# Substitutions in a nanobody against a Rap1a domain protein

The starting design is a 126-residue nanobody modelled against a Rap1a immunity protein domain-containing protein from Alphaproteobacteria. Structures and binding changes alike are computed, not measured, and reflect a model's assessment of each interface.

Target sequence: MPVSPHLPRALLFGAALIATSALPGHAQPAPPENWPAIKCERYTKAYGEALSKLGRKGLSPDFLDAHQAFLASGCSIKGEVCPRSAEELNLANVMVVMGMNQGMASTFMPFACPKR

Starting nanobody: QVQLQESGGGLVAAGGSLRLSCAASGNISSLLLVGWYRQAPGKERELVASILSNGFADYADSVKGRFTISRDNAKNTVYLAMASLKPEDTAVYYCAATRRVAGFSSSKPEDLFEYWGQGTQVTVSS

Computed backbone of the complex, before any changes:
């Protein structure tokens, strides 16, 4: 019986409490560990929007696979996402512009070419 | 070598409009990204609008819905149409452009831009 109260469900404890009810949509986790995930989520959304608007013409499998590996790592493994074609360079420029307008540091961007 | 020259600045009442122009001495079509920065006294320079060679444009939240960037390759010029101007839009506005993505070396975002104009003053009176 305890909890007719109302509310809220779900829980809620102890830490845990709400771990479970904290199910979820929480704001509880320690902020520093959540910021990289939040930033990567925003970047991933922006990337999907950029692909939808620009299309995939001119984007090589190597470029797309490298970018996907960056995303799959939680934006933490700085793979070498190397734009070479005009369309790849344009997409990279779009991502830099969108990131700059959202306050992302330039060092967050994955674009680099391994040789000159 | 590309040189950029801004024009169209001036004094305007709050709520008014201005159109800035950025004329390039070389082919603007060879520039992948053109942007407008502004810098108010005592503040850091901020990017307010940018446009890629394919027409994709993006804006800072502070000007979204009020400013429009466009390019006219026939006139070799990029424009910033500013509407509903506010006193806080008062600044020197700079046109900047680049042929490449600067982020390859993890440089600061403003290091992306290879060419900069000399600036044009916009003053919005209350």

Numbering runs sequentially along each chain, without an antibody scheme. The nanobody sits along a largely hydrophobic target helix. In CDR1, L33 rests on target V97. In CDR2, L52 meets target N93 and V94, F56 covers target V94 and M98, and D58 hydrogen bonds to target N101. In CDR3, V101 lies against target N93 and V96, and P109 against target M100.

Each design is made from, and compared with, the parent sequence, meaning the best so far.

## Design 1: F56L and R100T

Together, F56L in CDR2 and R100T in CDR3 weaken the modelled interaction. Beforehand, F56 covers target V94 and M98, while R100 has no stable partner. The variant cannot be placed reliably. Losing the aromatic ring is a plausible cause, but this design does not separate the substitutions.

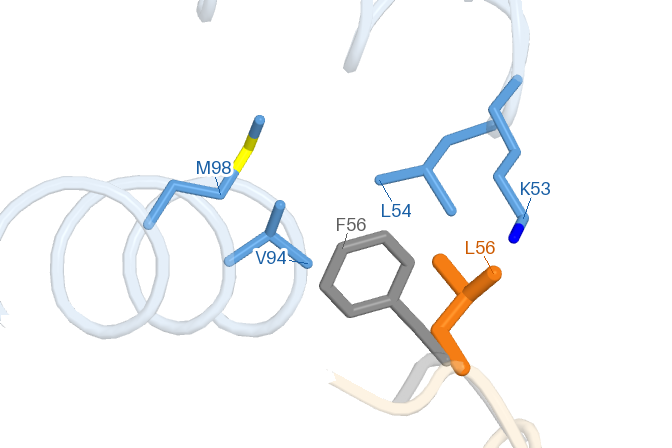
F56L overlaid on the parent pose, with the old side chain gray, the new one orange, and target K53, L54, V94 and M98 blue. Here and below, any dashes link polar atoms that lie close in one sampled model; the text goes by what most predictions agree on, which may be fewer bonds.

## Design 2: F56W and Y59L

With F56W and Y59L in CDR2, the modelled interaction is about the same. Tryptophan retains target V94 and M98 and also reaches target K53 and L54. Binder position 59 only grazes target N101 either way. A larger ring appears to fit, but the pair is not kept.

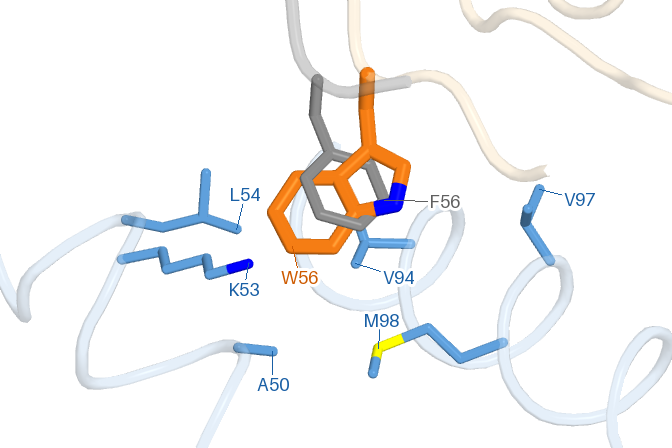
F56W among target A50, K53, L54, V94, V97 and M98.

## Design 3: S107Q

S107Q in CDR3 leaves the modelled interaction essentially unchanged. Serine has no consistent contact, and the longer glutamine just brushes target A105 and T107, apparently too lightly to matter. Serine stays.

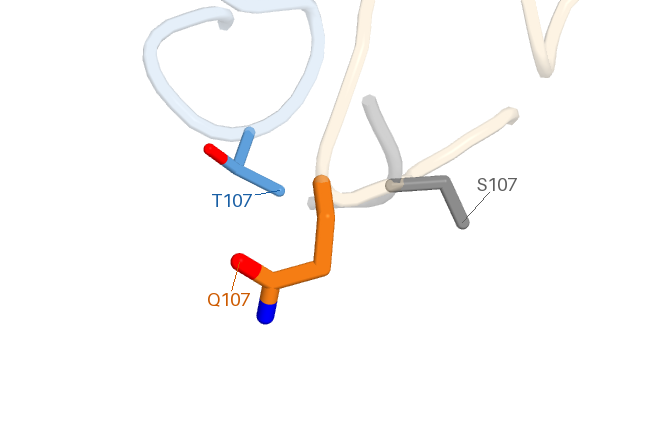
S107Q near target T107, with the old binder overlaid on the new pose.

## Design 4: D58Y

The modelled interaction gets weaker with D58Y in CDR2. Aspartate lies against target N101 and hydrogen bonds to it, whereas the tyrosine variant has no dependable pose. The bulky ring may be hard to accommodate beside the helix.

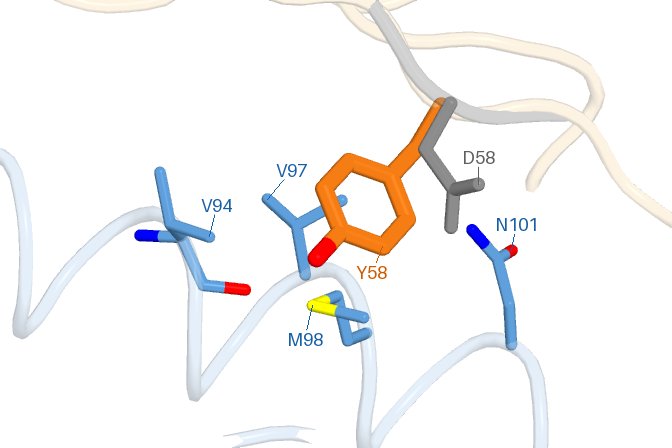
D58Y overlaid on the parent pose, beside target V94, V97, M98 and N101.

## Design 5: L52N and D58E

Combining L52N and D58E in CDR2 gives a weaker modelled interaction. The first puts a polar amide where leucine meets target N93 and V94, and the second lengthens the acid that bonds to target N101. Either could disturb the fit, and the new contacts are too uncertain to read.

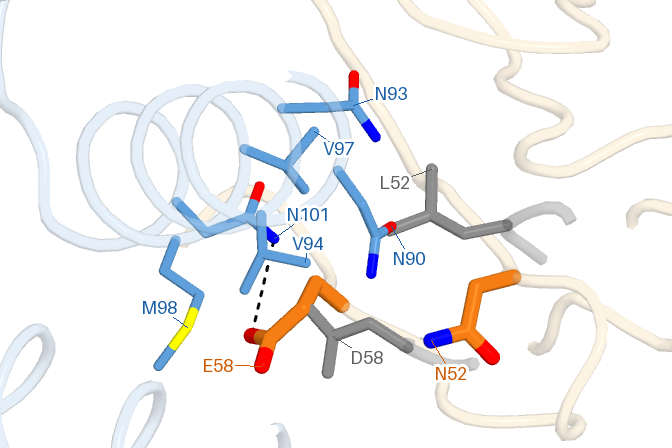
L52N and D58E with target N90, N93, V94, V97, M98 and N101.

## Design 6: A102L

A102L in CDR3 makes the modelled interaction much stronger. Alanine makes no lasting contact, but leucine reaches target A92 on the helix and target F111 in a loop. Its longer, branched side chain probably buries nonpolar surface that a methyl group leaves exposed. This design becomes the parent sequence.

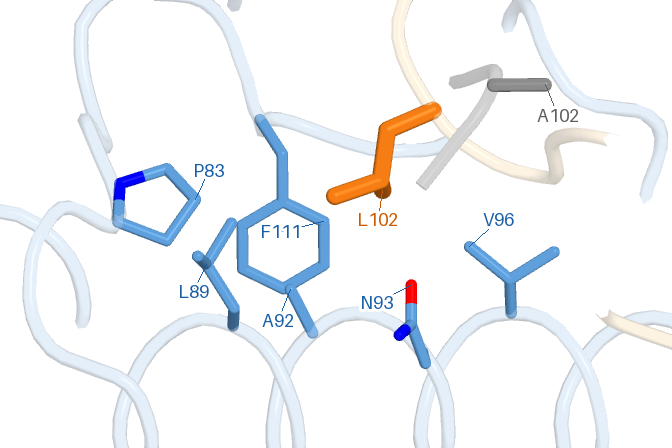
A102L among target P83, L89, A92, N93, V96 and F111.

## Design 7: Y59A

Y59A makes no appreciable difference to the modelled interaction. Both tyrosine and alanine merely skim target N101, suggesting that this CDR2 ring contributes little to the interface. The substitution is not carried forward.

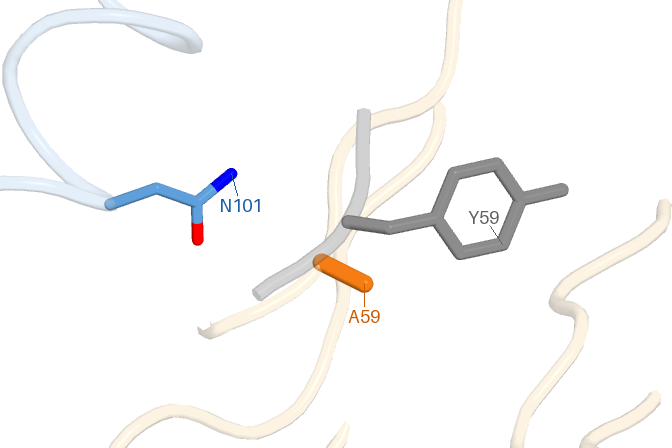
Y59A beside target N101.

## Design 8: S105R

With S105R in CDR3, the modelled interaction gets stronger. Serine is in marginal contact with target S106 and T107. Arginine lies along target T107 and hydrogen bonds to the backbone of target T107 and M109. Its length and hydrogen-bond donors likely suit the exposed carbonyls of this stretch. R105 joins L102 in the parent sequence.

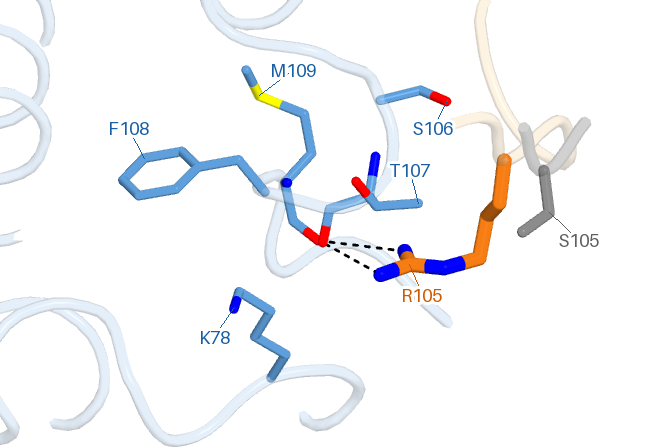
S105R with target K78, S106, T107, F108 and M109, the old binder overlaid on the new pose.

## Design 9: L52H

L52H greatly weakens the modelled interaction. In the current parent sequence, this CDR2 leucine sits against target N93, V94 and V97, while the histidine variant finds no reliable placement. A rigid, polar ring seems poorly matched to the two valines, which is consistent with the result for the design containing L52N.

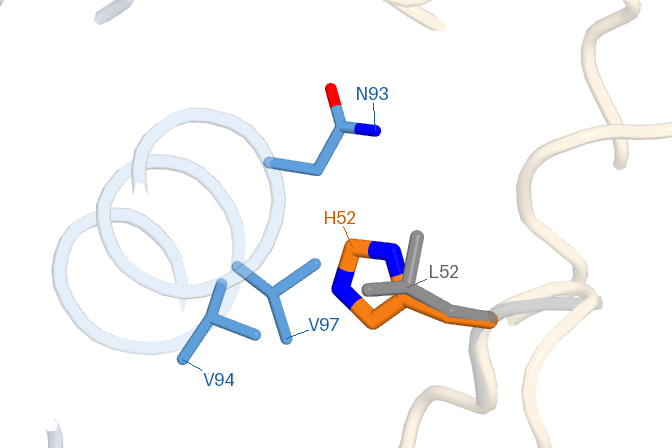
L52H overlaid on the parent pose, against target N93, V94 and V97.

## Design 10: L102T

A weaker modelled interaction follows L102T. Threonine still touches target A92 but loses target F111. Shorter and more polar than leucine, it apparently shares alanine's inability to span the two from CDR3.

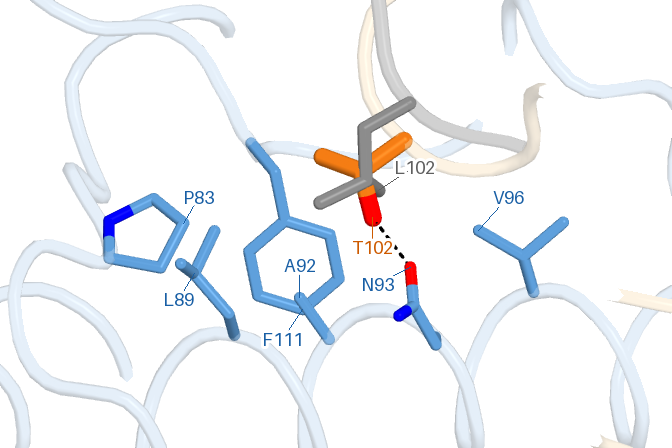
L102T among target P83, L89, A92, N93, V96 and F111.

## Design 11: L32N

After L32N in CDR1, the modelled interaction holds about steady. Old and new side chains make only glancing contact with target N93, so polarity seems to matter little at this peripheral position. Leucine is retained.

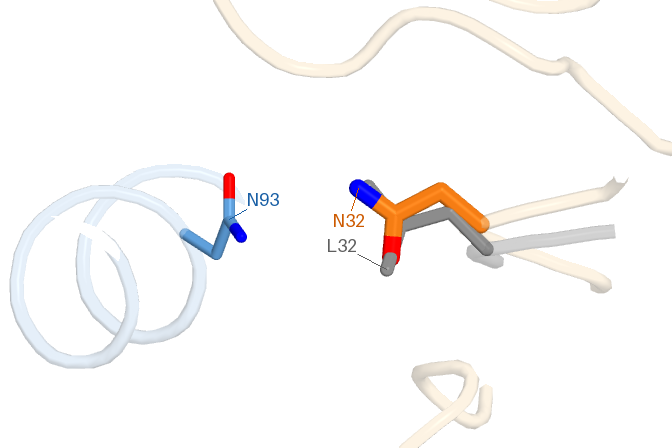
L32N beside target N93.

## Design 12: D58V

D58V leaves the modelled interaction much as it was. Aspartate here touches target M98 and hydrogen bonds to target N101. Valine gives up that bond but rests against target V97, M98 and N101. Meanwhile, the backbone of binder Y59 gains a hydrogen bond to target N101, and binder F56 loses target V97. These changes may offset one another, and the parent sequence stands.

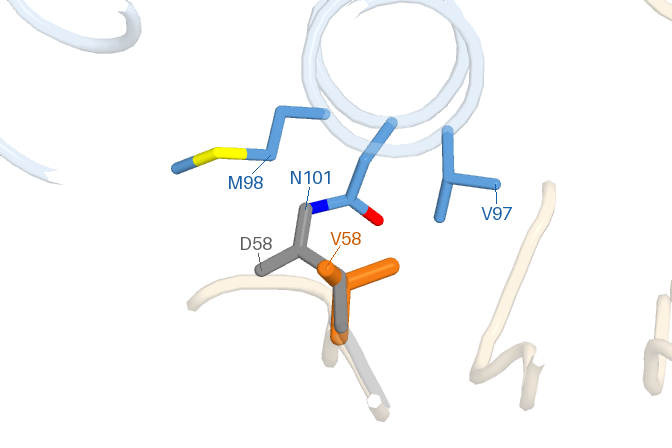
D58V with target V97, M98 and N101.

## Design 13: F56L

On its own, F56L makes the modelled interaction much weaker. Phenylalanine spans target V94, V97 and M98, and with leucine the pose becomes uncertain. Since the design containing tryptophan holds level, this patch appears to need a broad aromatic face as well as hydrophobicity.

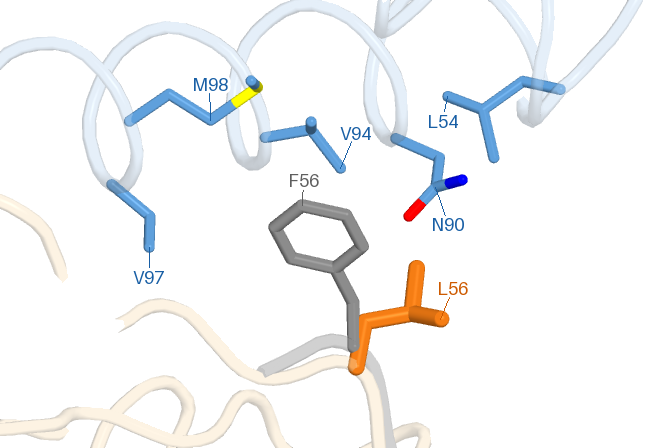
F56L overlaid on the parent pose, with target L54, N90, V94, V97 and M98.

## Design 14: D58Y

In the current parent sequence, D58Y sharply weakens the modelled interaction. Tyrosine still touches target N101 but lacks aspartate's hydrogen bond and its contact with target M98. The nanobody shifts: its P109 gains target M100, while its L47, F56 and L102 lose target M100, V97 and F111, respectively. Bulk at one position thus seems to unsettle contacts across the interface.

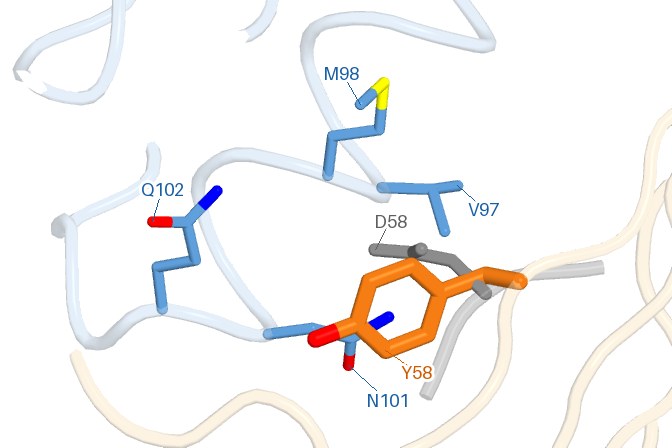
D58Y with target V97, M98, N101 and Q102.

## Design 15: S107F

The modelled interaction becomes much weaker with S107F in CDR3. Phenylalanine, like serine in this parent sequence, only brushes target A105 and T107. Nearby, binder P109 trades target A105 for target M100. These small changes do not explain so large a loss.

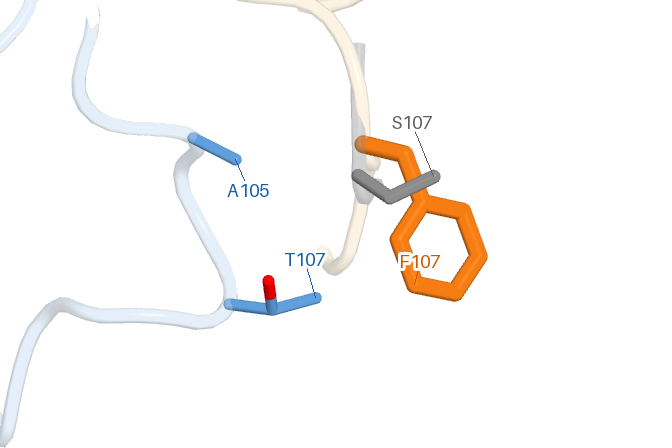
S107F beside target A105 and T107.

## Design 16: D58N and P109N

Together, D58N in CDR2 and P109N in CDR3 strengthen the modelled interaction. Binder N58 keeps the hydrogen bond to target N101, exchanges contact with target M98 for V97, and bonds to that valine's backbone. Where proline rests on target A105, binder N109 lies against target M100 and bonds to the backbone of target M104 and S106. Binder L33 also gains target M100, and the backbone of framework L47 bonds to target N101.

Asparagine can donate hydrogen bonds, unlike proline or charged aspartate, which may explain the gain, though neither substitution can be credited alone. Both are kept.

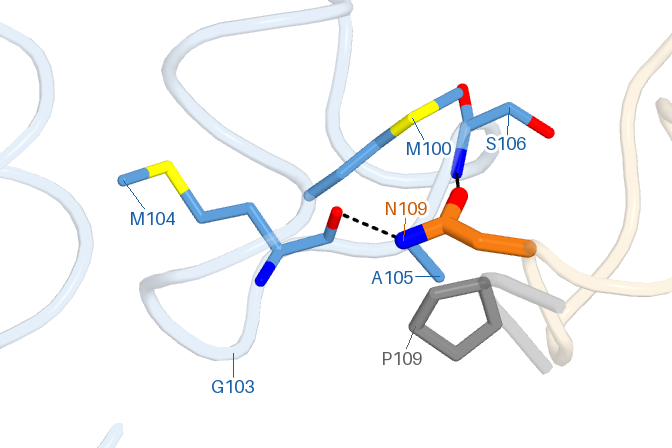
P109N with target M100, G103, M104, A105 and S106.

## The final design and what the target favors

The best design carries D58N, A102L, S105R and P109N. Its interface is confidently predicted, and its modelled interaction is much stronger than the starting design's.

Final nanobody: QVQLQESGGGLVAAGGSLRLSCAASGNISSLLLVGWYRQAPGKERELVASILSNGFANYADSVKGRFTISRDNAKNTVYLAMASLKPEDTAVYYCAATRRVLGFRSSKNEDLFEYWGQGTQVTVSS

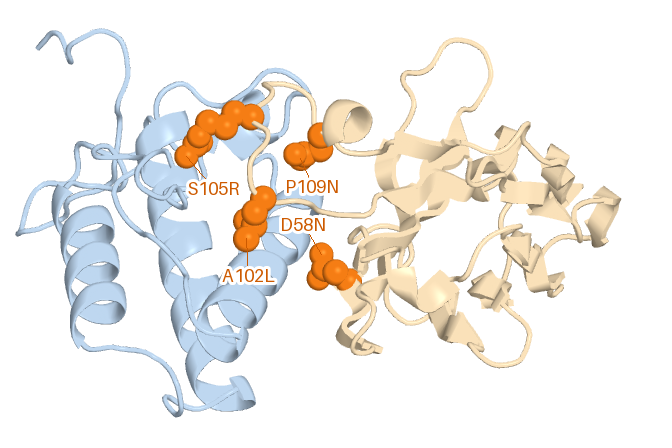
The final complex, with the target pale blue, the binder pale orange, and side chains that differ from the start as orange spheres.

The predictions favor hydrophobic cover along the target helix. Binder L33, L52 and an aromatic residue at 56 collectively cover target V94, V97 and M98, while binder V101 meets target N93 and V96. Binder L33, L47 and F113 gather around target M100. At binder position 102, the preference is for a nonpolar side chain long enough to reach both target A92 and F111.

Around this core, the predictions favor hydrogen-bond donors that reach the target backbone: arginine at binder position 105, and asparagines at 58 and 109, supported only as a pair. Binder N54 adds a bond to target N90, and the backbone of binder S106 pairs with target S106.

Binder positions 32 and 59 tolerate the replacements tried. The predictions disfavor polar replacements at binder position 52, leucine at 56, tyrosine at 58, short side chains at 102 and phenylalanine at 107.